Mutating a nanobody against a Holdemania nucleotide kinase

The target is a nucleotide kinase from Holdemania, or possibly one domain of it.

Target sequence: MKKVIFISGTMGSGKSTVSRLCSEQLTRSVWLDGDWCWMMHPFQVNDQTKAMVLNNITYLLNQFLAQPDFDYILFSWVMDDPETVRSILNRLLGEFTFYHFTLSPSPAQLRRQLQSDIDRGLRTPDCLERSLARLPHYDDIDSEKIETTGREPRSIAREILFRLR

Starting nanobody, numbered sequentially rather than by an antibody scheme: QVQLVETGGGSVQAGDSLTLSCAASERISSAVSMGWYRQVPGKEREPVAALESSGDTPNYADSVEGRFTISRDNAKNTMYLRMSSLKPEDTAVYYCAAKYELEGNKFYTYWGQGTQVTVSS

Backbone model:
């Protein structure tokens, strides 16, 4: 039976790095980052583009589920709203086991990581408060929480891989 | 095993209405989602309308929004698709589908056998 793995976390929580490391260790896997479905210019957020992005995400995930060559389908996205998670999951077809992990850094570690990214020019300064504001939203997400404070991405990925077993 | 049986298909003229029914062998109130899909020969099966059990918030394909209505009757264990203002491009085999979450976070999608809808000009 295929395994569908959602990896959620706020901006700066390390979800892209952890997801990449997991995908590289899983034979017959494919990874989708939800942010790849927002690579438009200019960046346009409205009800129509949100609906389009959800439709594209679910279409891609269903294509992966239909492909016999994959045993693991990984999806990483912010997913701090239970409705977003439910909307995607309920549109997935076929037979699979569902796993959902949330990367949970301490607020202090999250602030340090984001400030470092801002200092390097990788993120705009306003992302810090937006990301911190999202952190408590994950209390409402029915997921397995992975404490990430002070941990290397490879150690976090290894824990996720162990829980898939 | 869930069995789904579609009824109500047939041949009609453009502008007519039809209502499709999907009777289920298991409680539809326990499904995480239910919906209607359609398929034209040689093309992929496409979504038409869907209902989530918890939100009762219908979703429609752009091509049918405003013309089709999905509903369910939990007491009769039946889902419906009311199709109005039918067009020749609505001609397809219509399938109902139901998705269940079972013990161990395992998800299964069950399909009906399909019912033909043919819309003539």

All structures and binding effects described here are computed, and it would take experiments to confirm them.

The first mutant, E52Y + Y108K, increases predicted affinity and becomes the working design. In the nanobody's CDR2 loop, E52 rests against target N90 and puts a negative charge near the target's equally negative E83. Tyrosine removes that charge, touches target N90 and R91, and hydrogen bonds to N90 through its backbone. In CDR3, Y108 lies against target M1 and E95, whereas lysine gives up M1 and forms a salt bridge with E95. Nanobody N105 also loses its packing against target F98. Both mutations make electrostatic sense, but this pair alone cannot show which deserves the credit.

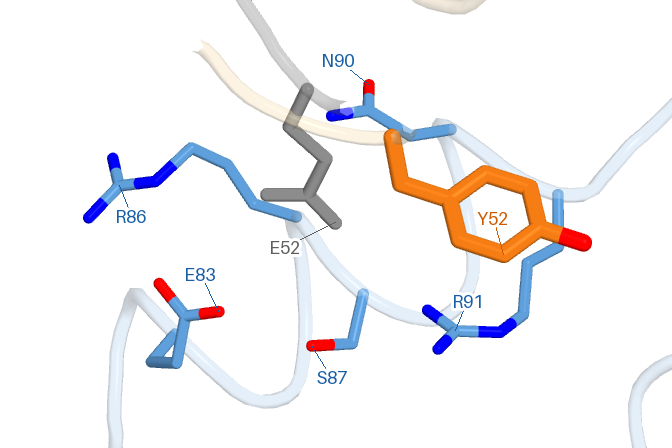
E52Y with target E83, R86, S87, N90 and R91, showing the old side chain in gray, the new one in orange and target residues in blue. Each close-up shows one of several predicted models, with close polar atoms joined by dashes; the discussion ignores those that don't recur across predictions.

With G104K, predicted binding is improved, and the mutation is carried forward. The CDR3 glycine only grazes target T97, and the lysine finds no lasting partner. Next door, nanobody N105 regains its packing against target F98, so the benefit may come indirectly from how the loop sits.

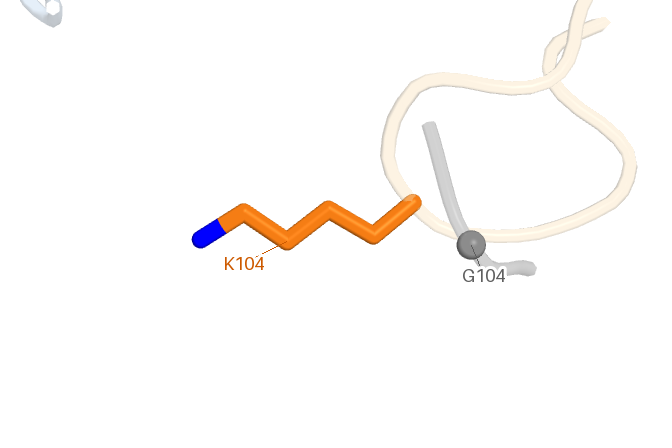
G104K, with no target residue near enough to be drawn.

T109R makes the nanobody far less likely to bind, by the model. In the working design, this CDR3 threonine touches target L93 and hydrogen bonds to the backbone of target G94 through both its own backbone and its hydroxyl. With arginine, no reliable bound arrangement emerges, so there are no new contacts to read. A long, charged side chain may simply not fit so close to the target's backbone.

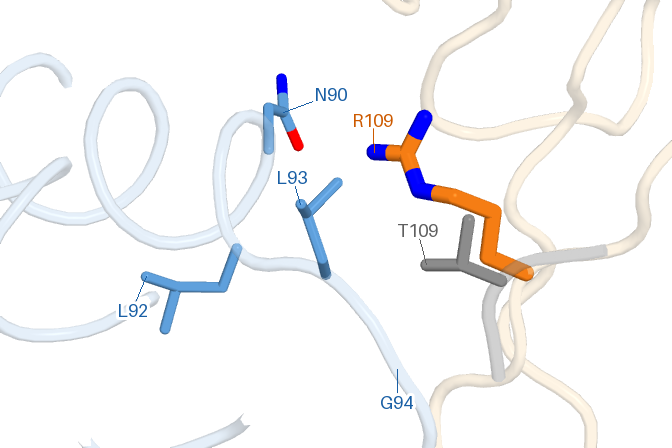
T109R with target N90, L92, L93 and G94.

Predicted affinity decreases with K108S. Serine still touches target E95, but it is short and neutral and cannot replace the lysine's salt bridge. The charge pairing appears to be worth more than contact alone, and K108 stays.

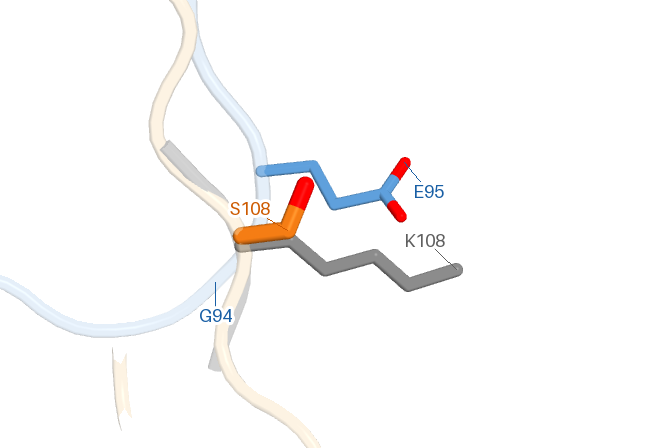
K108S beside target G94 and E95.

For Y52W + T109P, predicted binding is greatly reduced. Tryptophan lies against target N90 and R91, just as tyrosine does. Proline touches target G94 and E95, but loses the threonine's contact with L93 and its hydrogen bonds to G94. Having neither a backbone NH nor a hydroxyl, proline is the likelier cause, although the two mutations are not tested separately. Neither is kept.

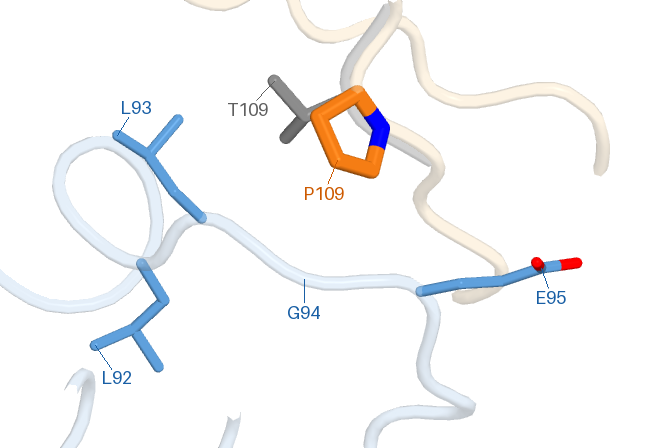
T109P with target L92, L93, G94 and E95.

S33Y lowers predicted affinity. The CDR1 serine sits against target N90 and hydrogen bonds to its backbone, while tyrosine trades both interactions for contact with target L93. A small polar side chain seems better matched to this spot than a large ring, so the working design keeps serine.

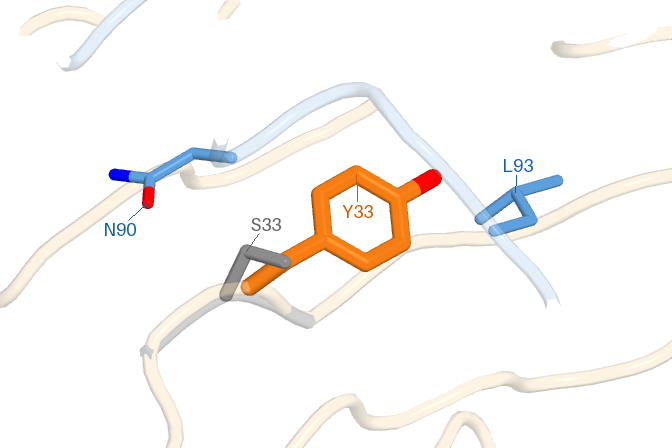
S33Y near target N90 and L93.

F107M brings a large decrease in predicted affinity. The CDR3 phenylalanine nestles against a hydrophobic patch formed by target L89, F96 and F98, and its backbone hydrogen bonds to that of F96. Methionine preserves the backbone pairing but covers only F96. Its thin, flexible side chain is probably a poor substitute for a broad ring that spans the patch.

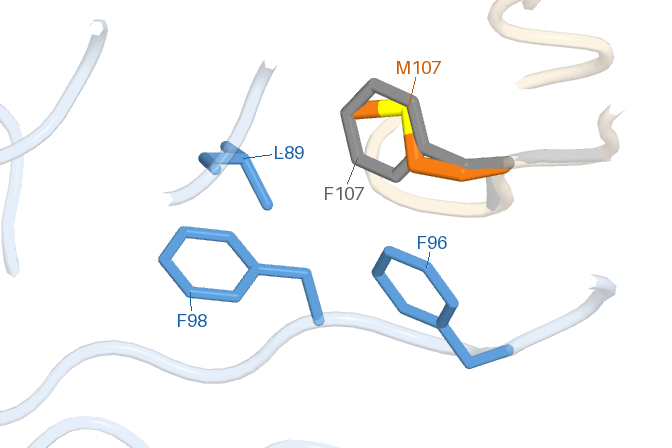
F107M with target L89, F96 and F98.

The K99L mutant is more likely to bind, by the model, and becomes the working design. The CDR3 lysine hydrogen bonds to the backbone of target L89, N90 and L92. Leucine gives up those bonds but stays against N90, and nanobody V32 now touches N90 too. Burying a charged group means stripping water from it, and the lysine's hydrogen bonds may not repay that cost. Leucine could fill the space without the penalty.

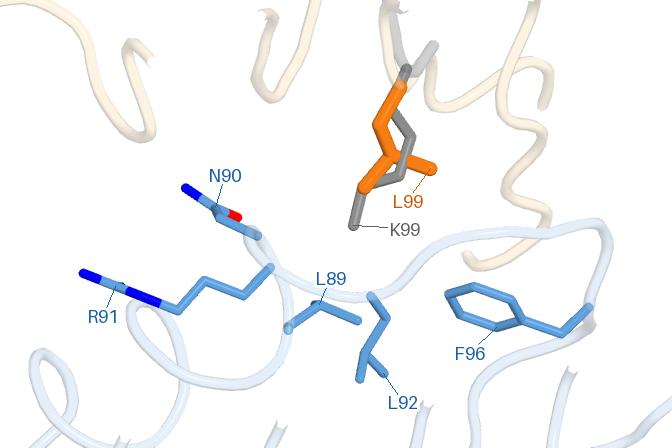
K99L among target L89, N90, R91, L92 and F96.

Predicted binding is essentially unchanged by S53Y, which is not adopted. The CDR2 serine hydrogen bonds to target R86, while tyrosine makes no persistent contact with the target. That bond apparently contributes little, or its loss is offset in a way the contacts do not reveal.

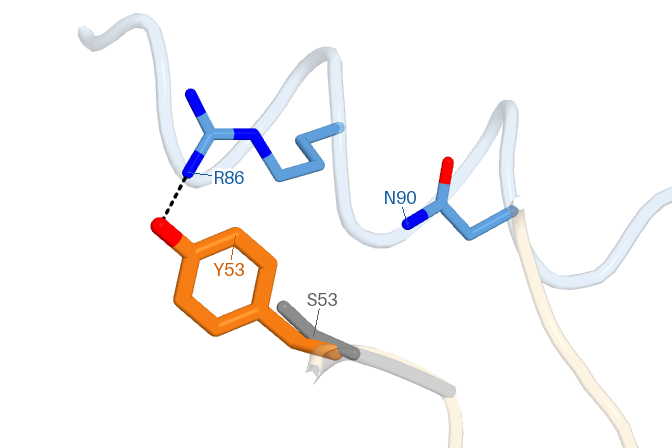
S53Y near target R86 and N90.

T109L sharply reduces predicted binding. The threonine fits against target L93 and G94 and hydrogen bonds to G94, but the leucine mutant cannot be placed on the target with any certainty. Leucine is bulkier and has no hydroxyl, and either difference could matter.

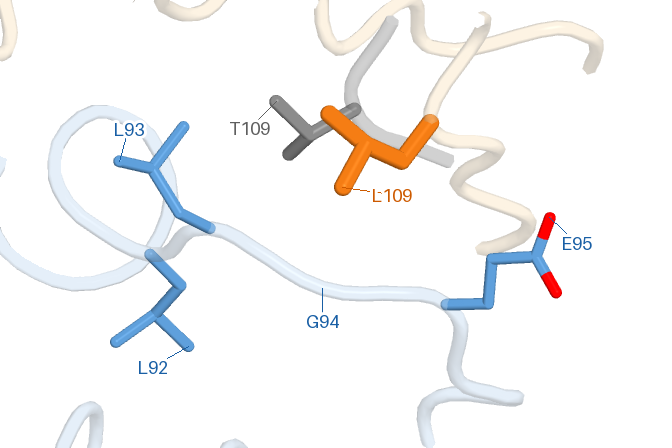
T109L with target L92, L93, G94 and E95.

K108Y restores the starting residue, and predicted affinity decreases. Tyrosine recovers the contact with target M1 and still touches E95, but the salt bridge is gone. This isolates half of the first mutant: in the working design, lysine is favored over tyrosine in its own right. As with serine, the missing positive charge is the likely explanation.

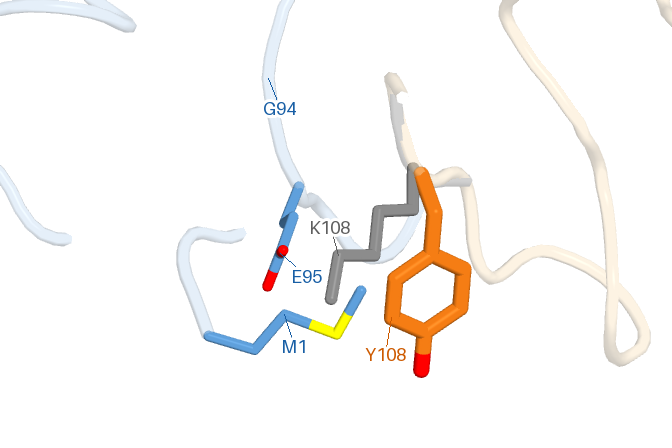
K108Y with target M1, G94 and E95.

By the model, L99D leaves the nanobody much less likely to bind. Where leucine rests against target N90, aspartate only brushes N90, L92 and L93. The effects spread: nanobody S33 loses its packing against target N90, Y52 loses its backbone hydrogen bond to that residue, and nanobody T109 no longer touches target L93. A new hydrogen bond from nanobody S53 to N90 does not make up the difference. Charge again seems costly here, and a negative one would also be a poor partner for the backbone oxygens that lysine can bond to.

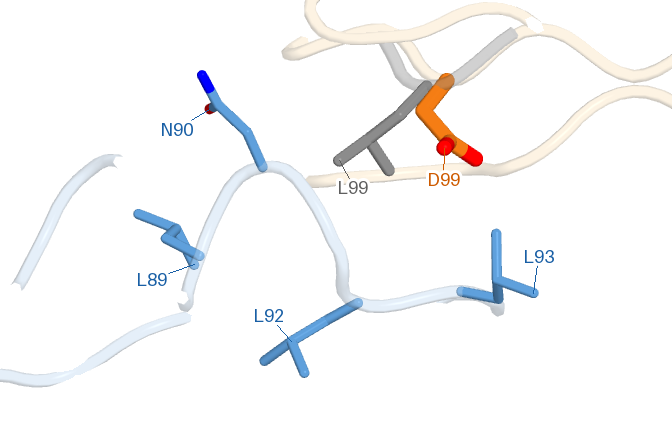
L99D among target L89, N90, L92 and L93.

Predicted binding is reduced by D56G. The CDR2 aspartate has mixed surroundings, lying near the negative target E83 while forming a salt bridge with target R86. Glycine has neither interaction, and the backbone hydrogen bond from nanobody Y52 to target N90 disappears as well. The salt bridge may outweigh the repulsion, or glycine may loosen the loop. D56 stays.

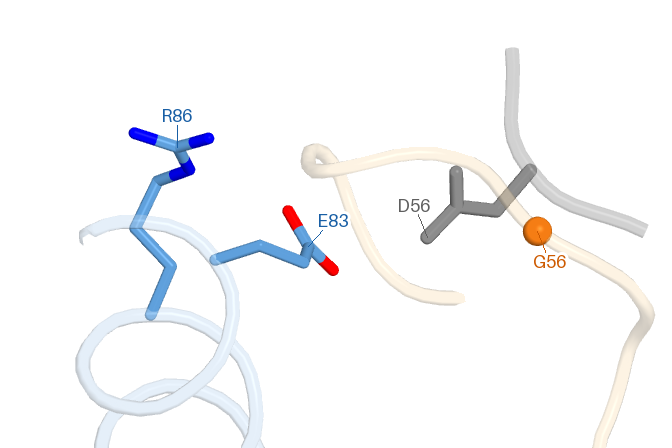
D56G beside target E83 and R86.

K106Q leaves predicted affinity about the same. Lysine and glutamine both merely skim target F96 and T97, which suggests that this CDR3 side chain and its charge matter little to the interface. The working design keeps lysine.

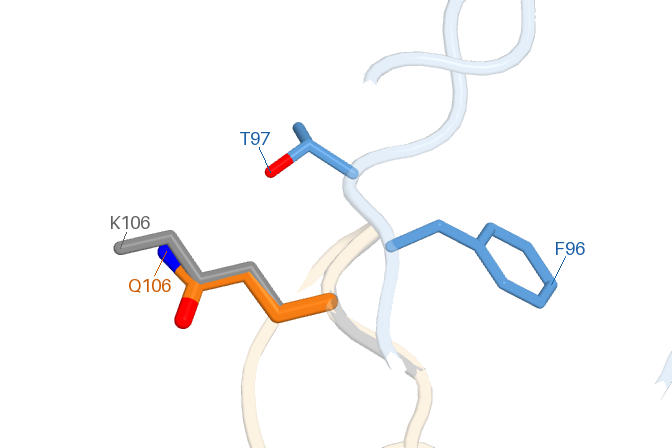
K106Q near target F96 and T97.

With F107I, predicted affinity falls steeply. Isoleucine retains the contacts with target L89 and F96 and the backbone pairing with F96, but does not reach F98. Methionine misses F98 too, so hydrophobicity alone looks insufficient. The reach and flat aromatic face of phenylalanine are probably what suit this patch.

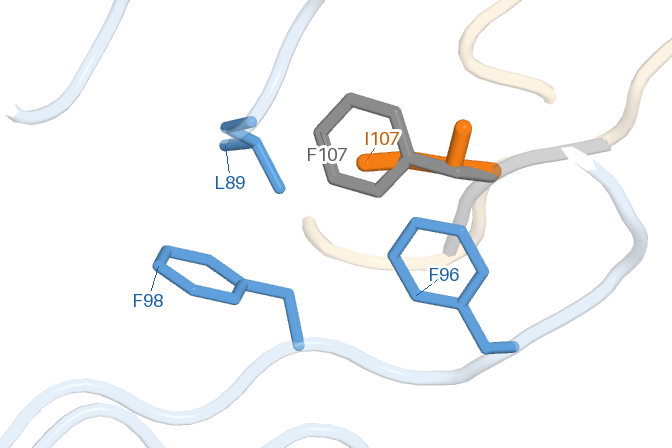
F107I with target L89, F96 and F98.

T109Q greatly reduces predicted binding. Glutamine reproduces the threonine's contacts with target L93 and G94, hydrogen bonds included, so its own contacts do not explain the result. The losses lie elsewhere: nanobody S33 and L99 stop packing against target N90, and nanobody W111 loses target L93. The longer side chain may keep its bonds only by displacing its neighbors. Taken with arginine, proline and leucine, this suggests that the position needs both threonine's compact shape and its hydrogen bonding.

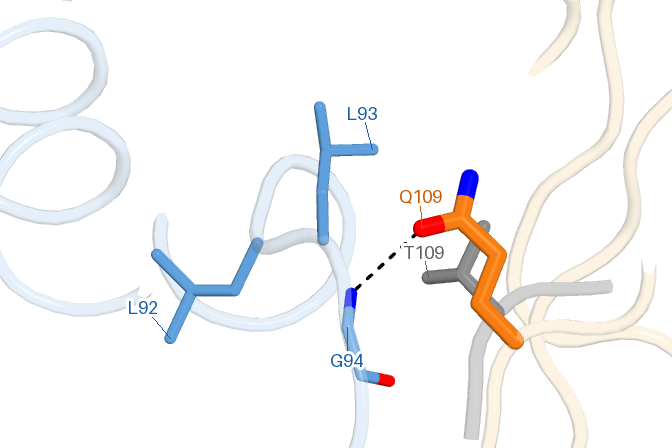
T109Q with target L92, L93 and G94.

The best design overall is E52Y + K99L + G104K + Y108K. Its predicted binding is greatly improved over the starting nanobody, and its interface is modelled with confidence.

Final sequence: QVQLVETGGGSVQAGDSLTLSCAASERISSAVSMGWYRQVPGKEREPVAALYSSGDTPNYADSVEGRFTISRDNAKNTMYLRMSSLKPEDTAVYYCAALYELEKNKFKTYWGQGTQVTVSS

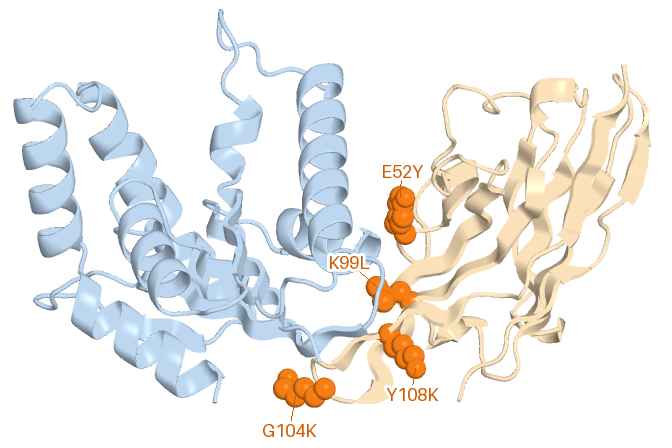
The whole final complex, with the target in pale blue, the nanobody in pale orange and the side chains of E52Y, K99L, G104K and Y108K as orange spheres.

The predictions favor a binder whose CDR3 runs along the target from G94 to F98, with nanobody N105, F107 and T109 pairing backbone to backbone with target F98, F96 and G94, respectively. Along this stretch of the binder, they favor phenylalanine at 107 to span the hydrophobic patch, lysine at 108 to pair with target E95, and a compact threonine at 109. The nanobody's framework residues Y37 and W111 contact target L93, though neither is varied here.

Around target N90, the preferred binder has a small polar serine at 33 and a nonpolar leucine at 99, with aspartate at 56 facing target R86. Tyrosine at 52 fits and avoids a negative charge near target E83, but its benefit is never isolated. Lysine is favored over glycine at binder position 104, apparently indirectly, while 53 and 106 each tolerate the one substitution tried. By these predictions, the changes most worth avoiding are a larger side chain or proline at 109, loss of the aromatic ring at 107 and a negative charge at 99, followed by a bulky residue at 33 and loss of the salt bridge at 56 or 108.